Student: The target is an IrrE N-terminal-like domain-containing protein from a Caulobacteraceae bacterium, possibly just one domain of it: MAEDHDITIAGQRWLLRFTRLKGRADGWTCYDERPPKMLVDDRLKNGQRLETVLHELAHAVLGSTISEETVTELARVQRRVLWQILRYREVPRGE

The starting binder is a nanobody: DVQLVESGGGLVNPGGSLRLSCAASGRTSILLISGWFRQAPGKEREFVVAINSEGRTLDAVSLEGRFTISRDNAKNTVYLQINSLRPEDTAVYYCASSATSSSEIDDYEGFYSYWGQGTLVTVSS

Modelled complex:
């Protein structure tokens, strides 16, 4: 089952969706849908999940012309700081 | 919207070469990845090759590098060069493209949102 979140980026509504992806990549940023969306493979856990979310966010914020190399480095460095140094973790969705 | 139109298909002899073209029109600036798929009679459509906006490519390994993608941005046209043609290369060849960023060039057809109508390549036996 898909897990969906609405987020606002530069005044525009985006969909962040965690779902099974069938391609090679762990995440997709789809600029031409309404709303535009970021997909993250729901099999990803822990630091890989965080890094992939950061990767797609960078595409969404910085636009389609940013190089893949730059986005990858940004996500890698952010994961190091957030996950490894600051120890940020997801808390399970409660009830 | 984006429209893709393939051309260049036809009948060729084994061992020959052929170049297919895919002309894009409309909002072509949104296209980030372009590629080629093919479908032989009675088979599922399969990935051939793709190229991203930075010029990186992904080739289907089983095709042994006989298929080369290139693009001419001034013409909004993507090409498929097919060399050393074999009878098993007989198929309808489809141009496909996507306005989706990903960390890898993808060979999954669901990644591609825009498709041409296909052009038939027949390799005589």
């Amino acid at each position: 089952m898909a897990e969906d979140h609405d987020i606002t980026i530069a005044g525009q509504r985006w969909l962040l969706r965690f779902t099974r992806l069938k391609g090679r990549a762990d995440g997709w940023t789809c600029y031409d849908e309404r709303p535009p969306k970021m997909l993250v493979d729901d099999r990803l856990k822990n630091g890989q999940r965080l890094e992939t979310v950061l990767h797609e966010l960078a595409h969404a914020v910085l636009g389609s012309t940013i190089s893949e190399e730059t986005v990858t480095e940004l996500a890698r460095v952010q994961r190091r700081v957030l996950w490894q140094i600051l120890r940020y973790r997801e808390v399970p969705r409660g009830e | 919207d984006v429209q893709l139109v393939e051309s260049g298909g036809g009948l060729v002899n084994p061992g020959g070469s052929l170049r297919l073209s895919c002309a894009a029109s409309g909002r072509t600036s949104i296209l980030l990845i372009s590629g080629w798929f093919r479908q032989a009679p009675g088979k599922e459509r399969e990935f051939v090759v793709a190229i991203n906006s930075e010029g990186r490519t992904l080739d289907a390994v089983s095709l042994e590098g006989r298929f080369t993608i290139s693009r001419d941005n001034a013409k909004n046209t993507v090409y498929l060069q097919i060399n050393s043609l074999r009878p098993e290369d007989t198929a309808v060849y489809y141009c496909a493209s996507s306005a989706t960023s990903s960390s890898e060039i993808d060979d999954y057809e669901g990644f591609y949102s825009y498709w041409g109508q296909g052009t038939l390549v027949t390799v005589s036996s």

How does it sit on the target?

Tutor: The structures and outcomes here are all computed, and none is measured. Numbering runs sequentially along each chain, without an antibody scheme.

CDR3 makes most of the interface. Its A99 and S101 pair backbone to backbone with target Y31 and T29, while T100, Y108 and F111 gather around target W28. Binder E104, D106 and D107 meet target R24, in a loop. From CDR1, L32 rests against target Y31 and S64, and from CDR2, E54 reaches target S67 and E68.

Student: What does S103->G do in the first round?

Tutor: S103, in CDR3, only grazes target A25, D26, G27, H55 and E68. Computed binding goes down sharply, and the starting design stays as the parent sequence. The variant has no reliable placement on the target. Glycine may leave the loop too flexible to hold its shape.

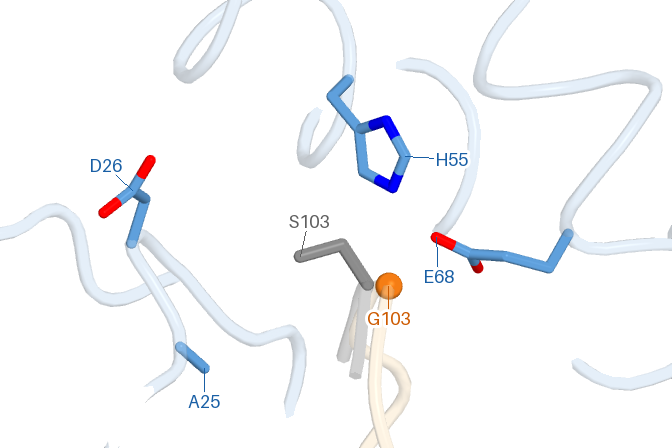
S103->G near target A25, D26, H55 and E68, with the old side chain gray, the new one orange and target residues blue. Dashes in these pictures mark polar contacts in a single prediction; the text follows the consensus of the predictions, so the two can differ.

Student: What about S101->R + E104->P?

Tutor: Besides its backbone pairing, S101 touches target H59, and E104 lies against target R24. This is a better predicted binder, and it becomes the parent sequence.

R101 keeps the old contacts and adds packing against target Y31, hydrogen bonds to the backbone of target S64 and I66, and a salt bridge with target E68. P104 meets target R24 and A25, and binder S103 now pairs with the backbone of target D26 and G27. Arginine probably reaches partners too distant for serine, while proline may steady the loop, but their contributions can't be separated.

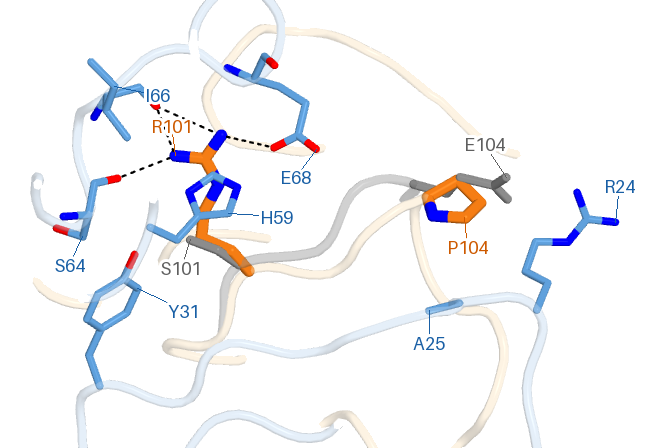
S101->R + E104->P with target R24, A25, Y31, H59, S64, I66 and E68.

Student: And T57->P, in CDR2?

Tutor: T57 has no lasting contact with the target. The mutation is expected to hurt and is dropped. Proline makes none either, but binder E54 loses its packing against target E68, and binder Y108 leaves target W28 as binder S102 meets it. The effect looks indirect, perhaps through backbone shape.

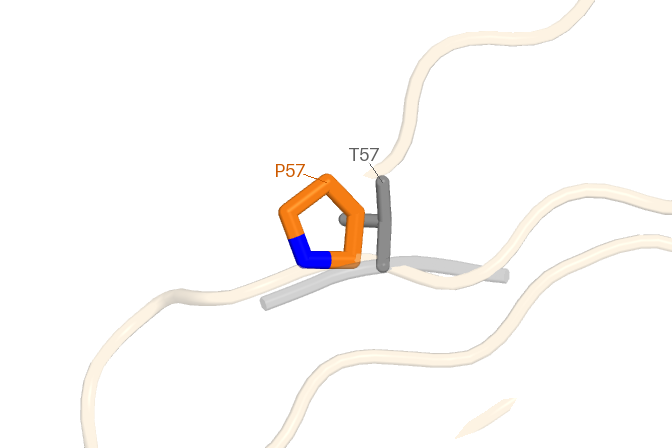
T57->P, with no target residue close enough to draw.

Student: How does A99->G + T100->P fare?

Tutor: A99 pairs with target Y31 and touches D32, and T100 lies along target W28, T29 and C30. The variant is a much poorer predicted binder, with no dependable pose. Proline lacks a backbone NH and glycine is floppy, so either could upset this strand-like pairing.

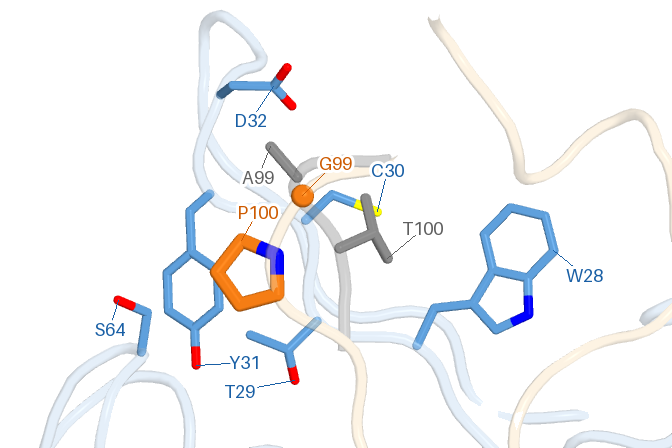
A99->G + T100->P laid onto the earlier design's pose, beside target W28, T29, C30, Y31 and D32.

Student: What happens with I105->L + Y108->N?

Tutor: I105 only brushes target R24, whereas Y108 leans on target K22 and W28. Computed binding falls steeply. L105 stays at the margin, and N108 keeps K22 but loses W28. The missing aromatic contact is a plausible cause, though the leucine may contribute.

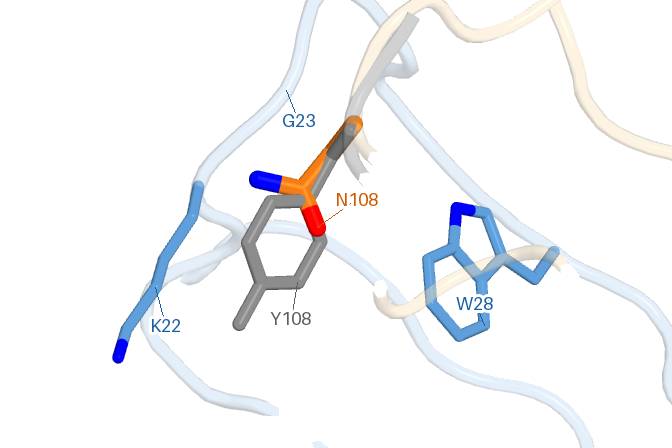
Y108->N beside target K22, G23 and W28.

Student: And R101->L + Y108->T?

Tutor: R101 holds its polar links to target S64, I66 and E68, and Y108 spans target K22 and W28. Together the mutations are expected to hurt. L101 retains the backbone pairing and touches target Y31, H59 and S64, but a hydrocarbon side chain can't replace arginine's hydrogen bonds or salt bridge. T108 reaches only target G23. Either loss could matter.

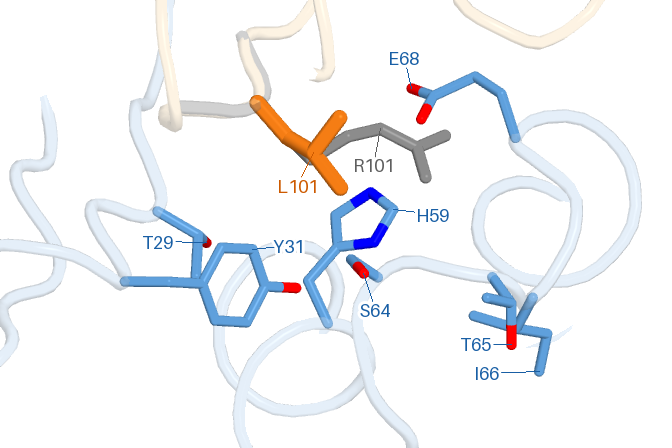
R101->L among target T29, Y31, H59, S64, I66 and E68.

Student: What does L32->Y do in CDR1?

Tutor: L32 nestles against target Y31 and S64. Tyrosine makes a poorer predicted binder. It gives up both contacts and only skims target E68, while binder R101 loses its salt bridge to E68 and its hydrogen bond to target I66. The larger side chain seems to disturb the arginine's site.

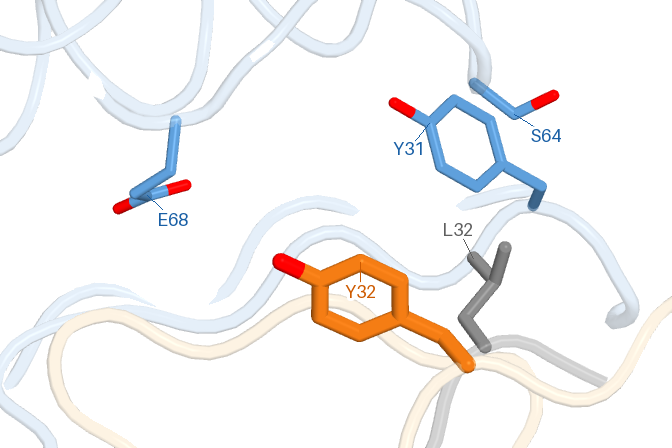
L32->Y with target Y31, S64 and E68.

Student: Back in CDR3, how about S102->P + P104->Y?

Tutor: S102 lightly contacts target A25, G27, W28 and E68, and P104 sits against target R24 and A25. Computed binding goes far down, and no clear bound arrangement emerges. Moving the proline may reshape the turn around binder S103, or the tyrosine may not fit.

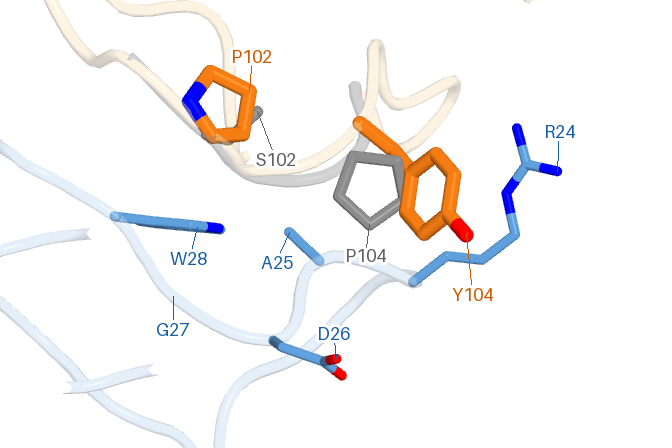
S102->P + P104->Y beside target R24, A25, D26, G27 and W28.

Student: What comes of D106->F?

Tutor: D106 fits against target G23 and A25 and hydrogen-bonds to target W28 and the backbone of R24. The mutation is expected to hurt badly. The binder can't be placed with confidence, probably because a bulky nonpolar ring can't stand in for a small hydrogen-bond acceptor.

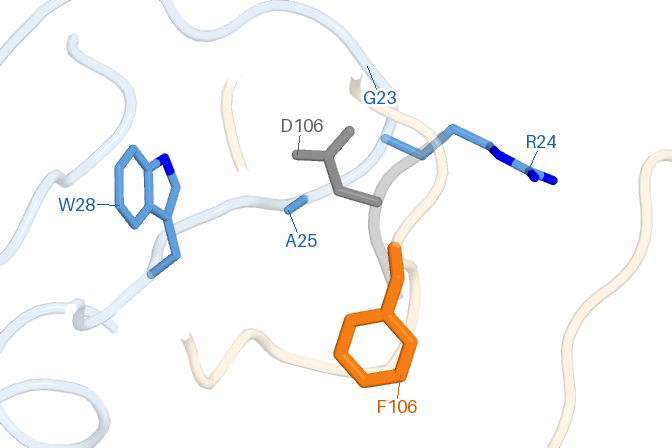
D106->F with target G23, R24, A25 and W28.

Student: And the round with I105->V + Y108->E?

Tutor: In the parent sequence, I105 still just reaches target R24, and Y108 rests on target K22 and W28. This pair gives a poorer predicted binder. V105 remains peripheral, and E108 touches K22 without forming a salt bridge. Every replacement of Y108 so far loses W28, which suggests the ring matters, although each comes with another mutation.

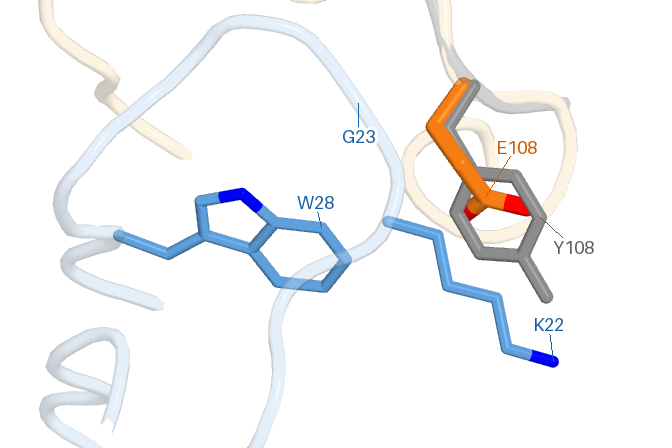
Y108->E beside target K22, G23 and W28.

Student: What about S102->R + F111->L?

Tutor: S102 has only glancing contacts around target G27, and F111 lies against target W28. Computed binding drops a long way, leaving no trustworthy pose to inspect. Arginine might crowd the interface, or leucine might cover W28 less well. This round can't tell them apart.

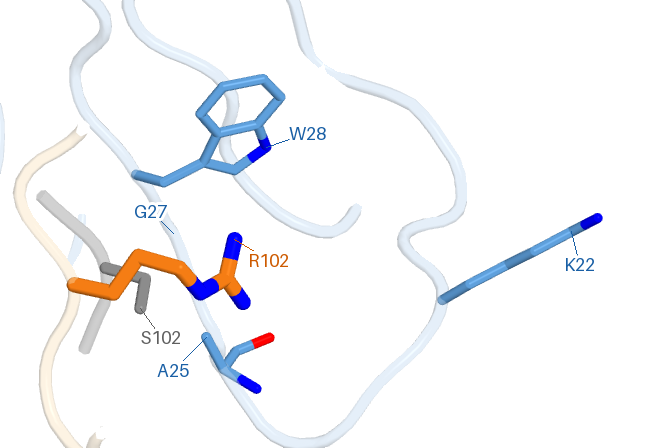
S102->R near target K22, A25, G27 and W28.

Student: How does T100->I turn out?

Tutor: T100 runs along target W28, T29 and C30. Isoleucine is expected to hurt. It still touches W28 and C30, but binder A99 and Y114 lose their contacts with target D32, and binder D107 loses a hydrogen bond to target R24. The extra bulk may nudge the loop out of position.

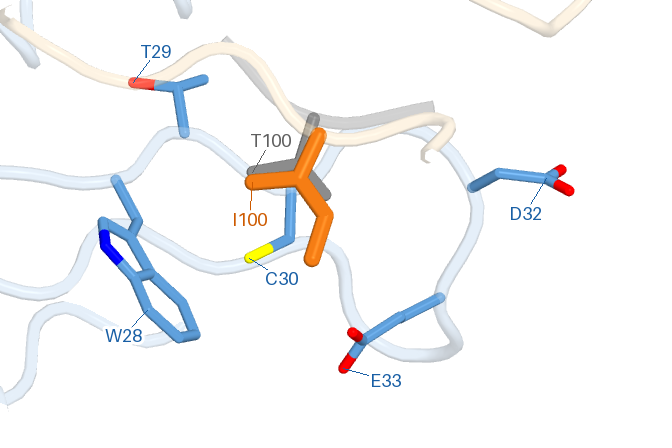
T100->I with target W28, T29, C30, D32 and E33.

Student: And S103->K + I105->Y?

Tutor: S103 pairs with the backbone of target D26 and G27 and hydrogen-bonds to target H55 and E56, while I105 hovers by target R24. The result is a much poorer predicted binder.

K103 keeps the pairing and gains a salt bridge with D26, but the hydrogen bonds to H55 and E56 disappear. Y105 adds little contact, and binder D106 loses its links to target G23, R24 and W28. A new salt bridge apparently can't repay the disruption around it.

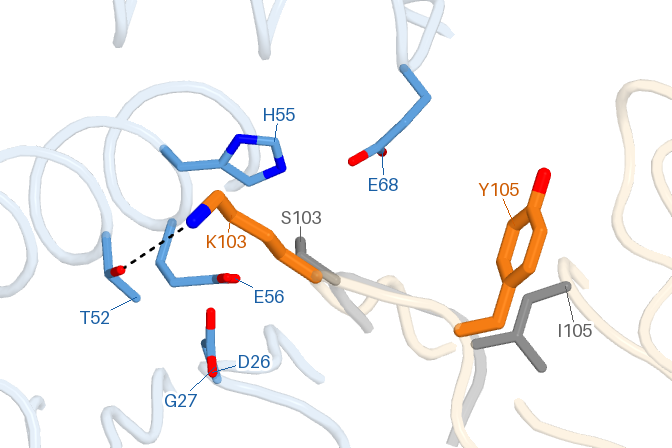
S103->K + I105->Y with target D26, G27, H55 and E56.

Student: What does F111->W do?

Tutor: F111 presses against target W28. With tryptophan, computed binding goes down heavily, and the prediction settles on no convincing pose. The double ring may be too large for the space.

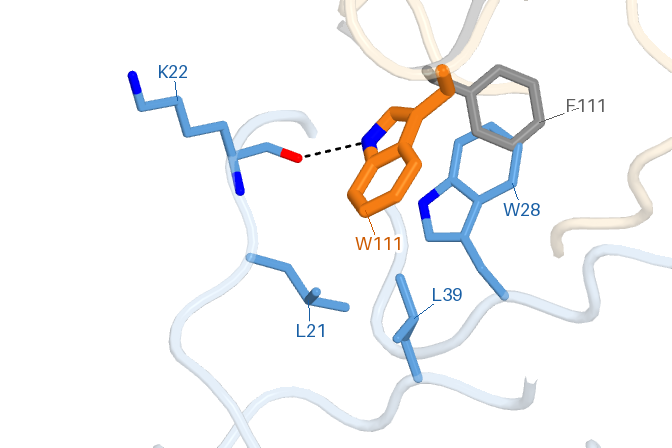
F111->W near target L21, K22, W28 and L39.

Student: And F111->L by itself?

Tutor: The contact at stake is again with target W28. This mutation is expected to help, and it joins the parent sequence. L111 still meets W28, and binder D106 gains a hydrogen bond to the backbone of target A25. A smaller hydrophobic side chain may let the loop settle, which fits the tryptophan result. It also points to S102->R as the likely trouble in the earlier pair.

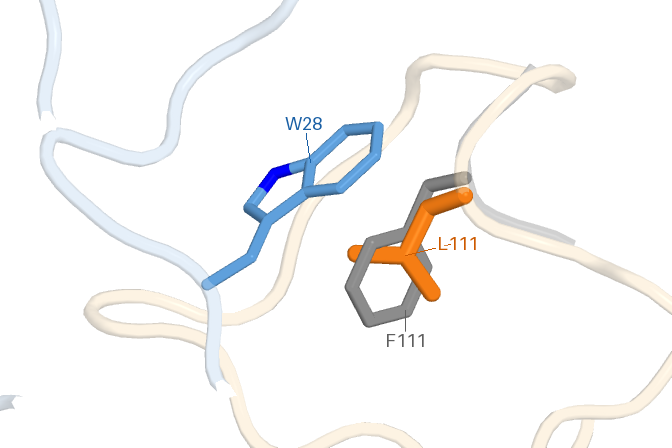
F111->L beside target W28.

Student: What happens with L32->F + R101->L?

Tutor: Both old residues touch target Y31 and S64, and R101 also bonds to target I66 and E68. The variant is a far poorer predicted binder than the parent sequence. F32 keeps leucine's contacts, but L101 loses arginine's side-chain hydrogen bonds and salt bridge, and binder A99 no longer pairs with Y31. Both rounds containing R101->L suggest those polar links matter, though neither isolates the mutation.

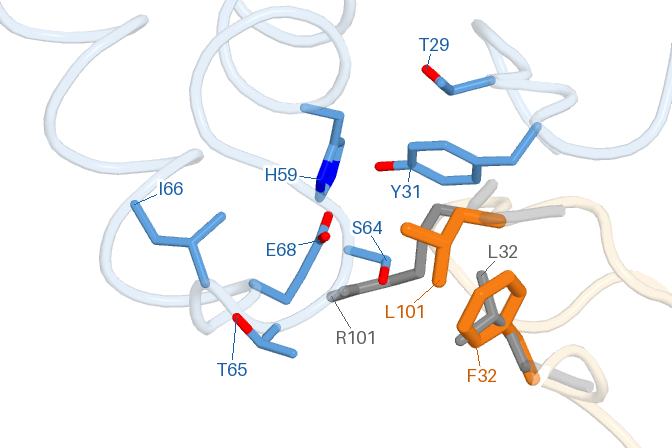
L32->F + R101->L among target T29, Y31, H59, S64, I66 and E68.

Student: Which design comes out best overall?

Tutor: The one carrying S101->R + E104->P + F111->L. It is a much better predicted binder than the start, and its interface is modelled with moderate confidence. Its sequence is: DVQLVESGGGLVNPGGSLRLSCAASGRTSILLISGWFRQAPGKEREFVVAINSEGRTLDAVSLEGRFTISRDNAKNTVYLQINSLRPEDTAVYYCASSATRSSPIDDYEGLYSYWGQGTLVTVSS

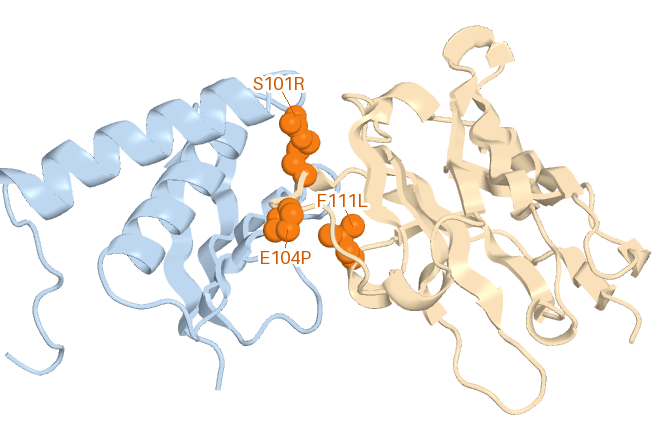
The whole final complex, with the target pale blue, the binder pale orange and side chains that differ from the start as orange spheres.

Student: So what does this target want from a binder?

Tutor: The predictions favor a CDR3 whose backbone, at positions 99, 101 and 103, pairs with the target stretch from D26 to Y31. They favor arginine at binder 101, reaching target E68 and the nearby backbone, together with proline at 104. Around target W28, the preferred binder residues are threonine at 100, a hydrogen-bonding aspartate at 106, probably an aromatic ring at 108, and a modest hydrophobic side chain, leucine, at 111. Leucine also suits binder 32, beside the arginine.

They disfavor bulky replacements at binder 32, 100, 106 and 111, and probably long charged ones for the serines at 102 and 103. Glycine at 103, proline at 57 and the glycine and proline pair at 99 and 100 are also best avoided. Even a residue that hardly meets the target may help hold its neighbours in place.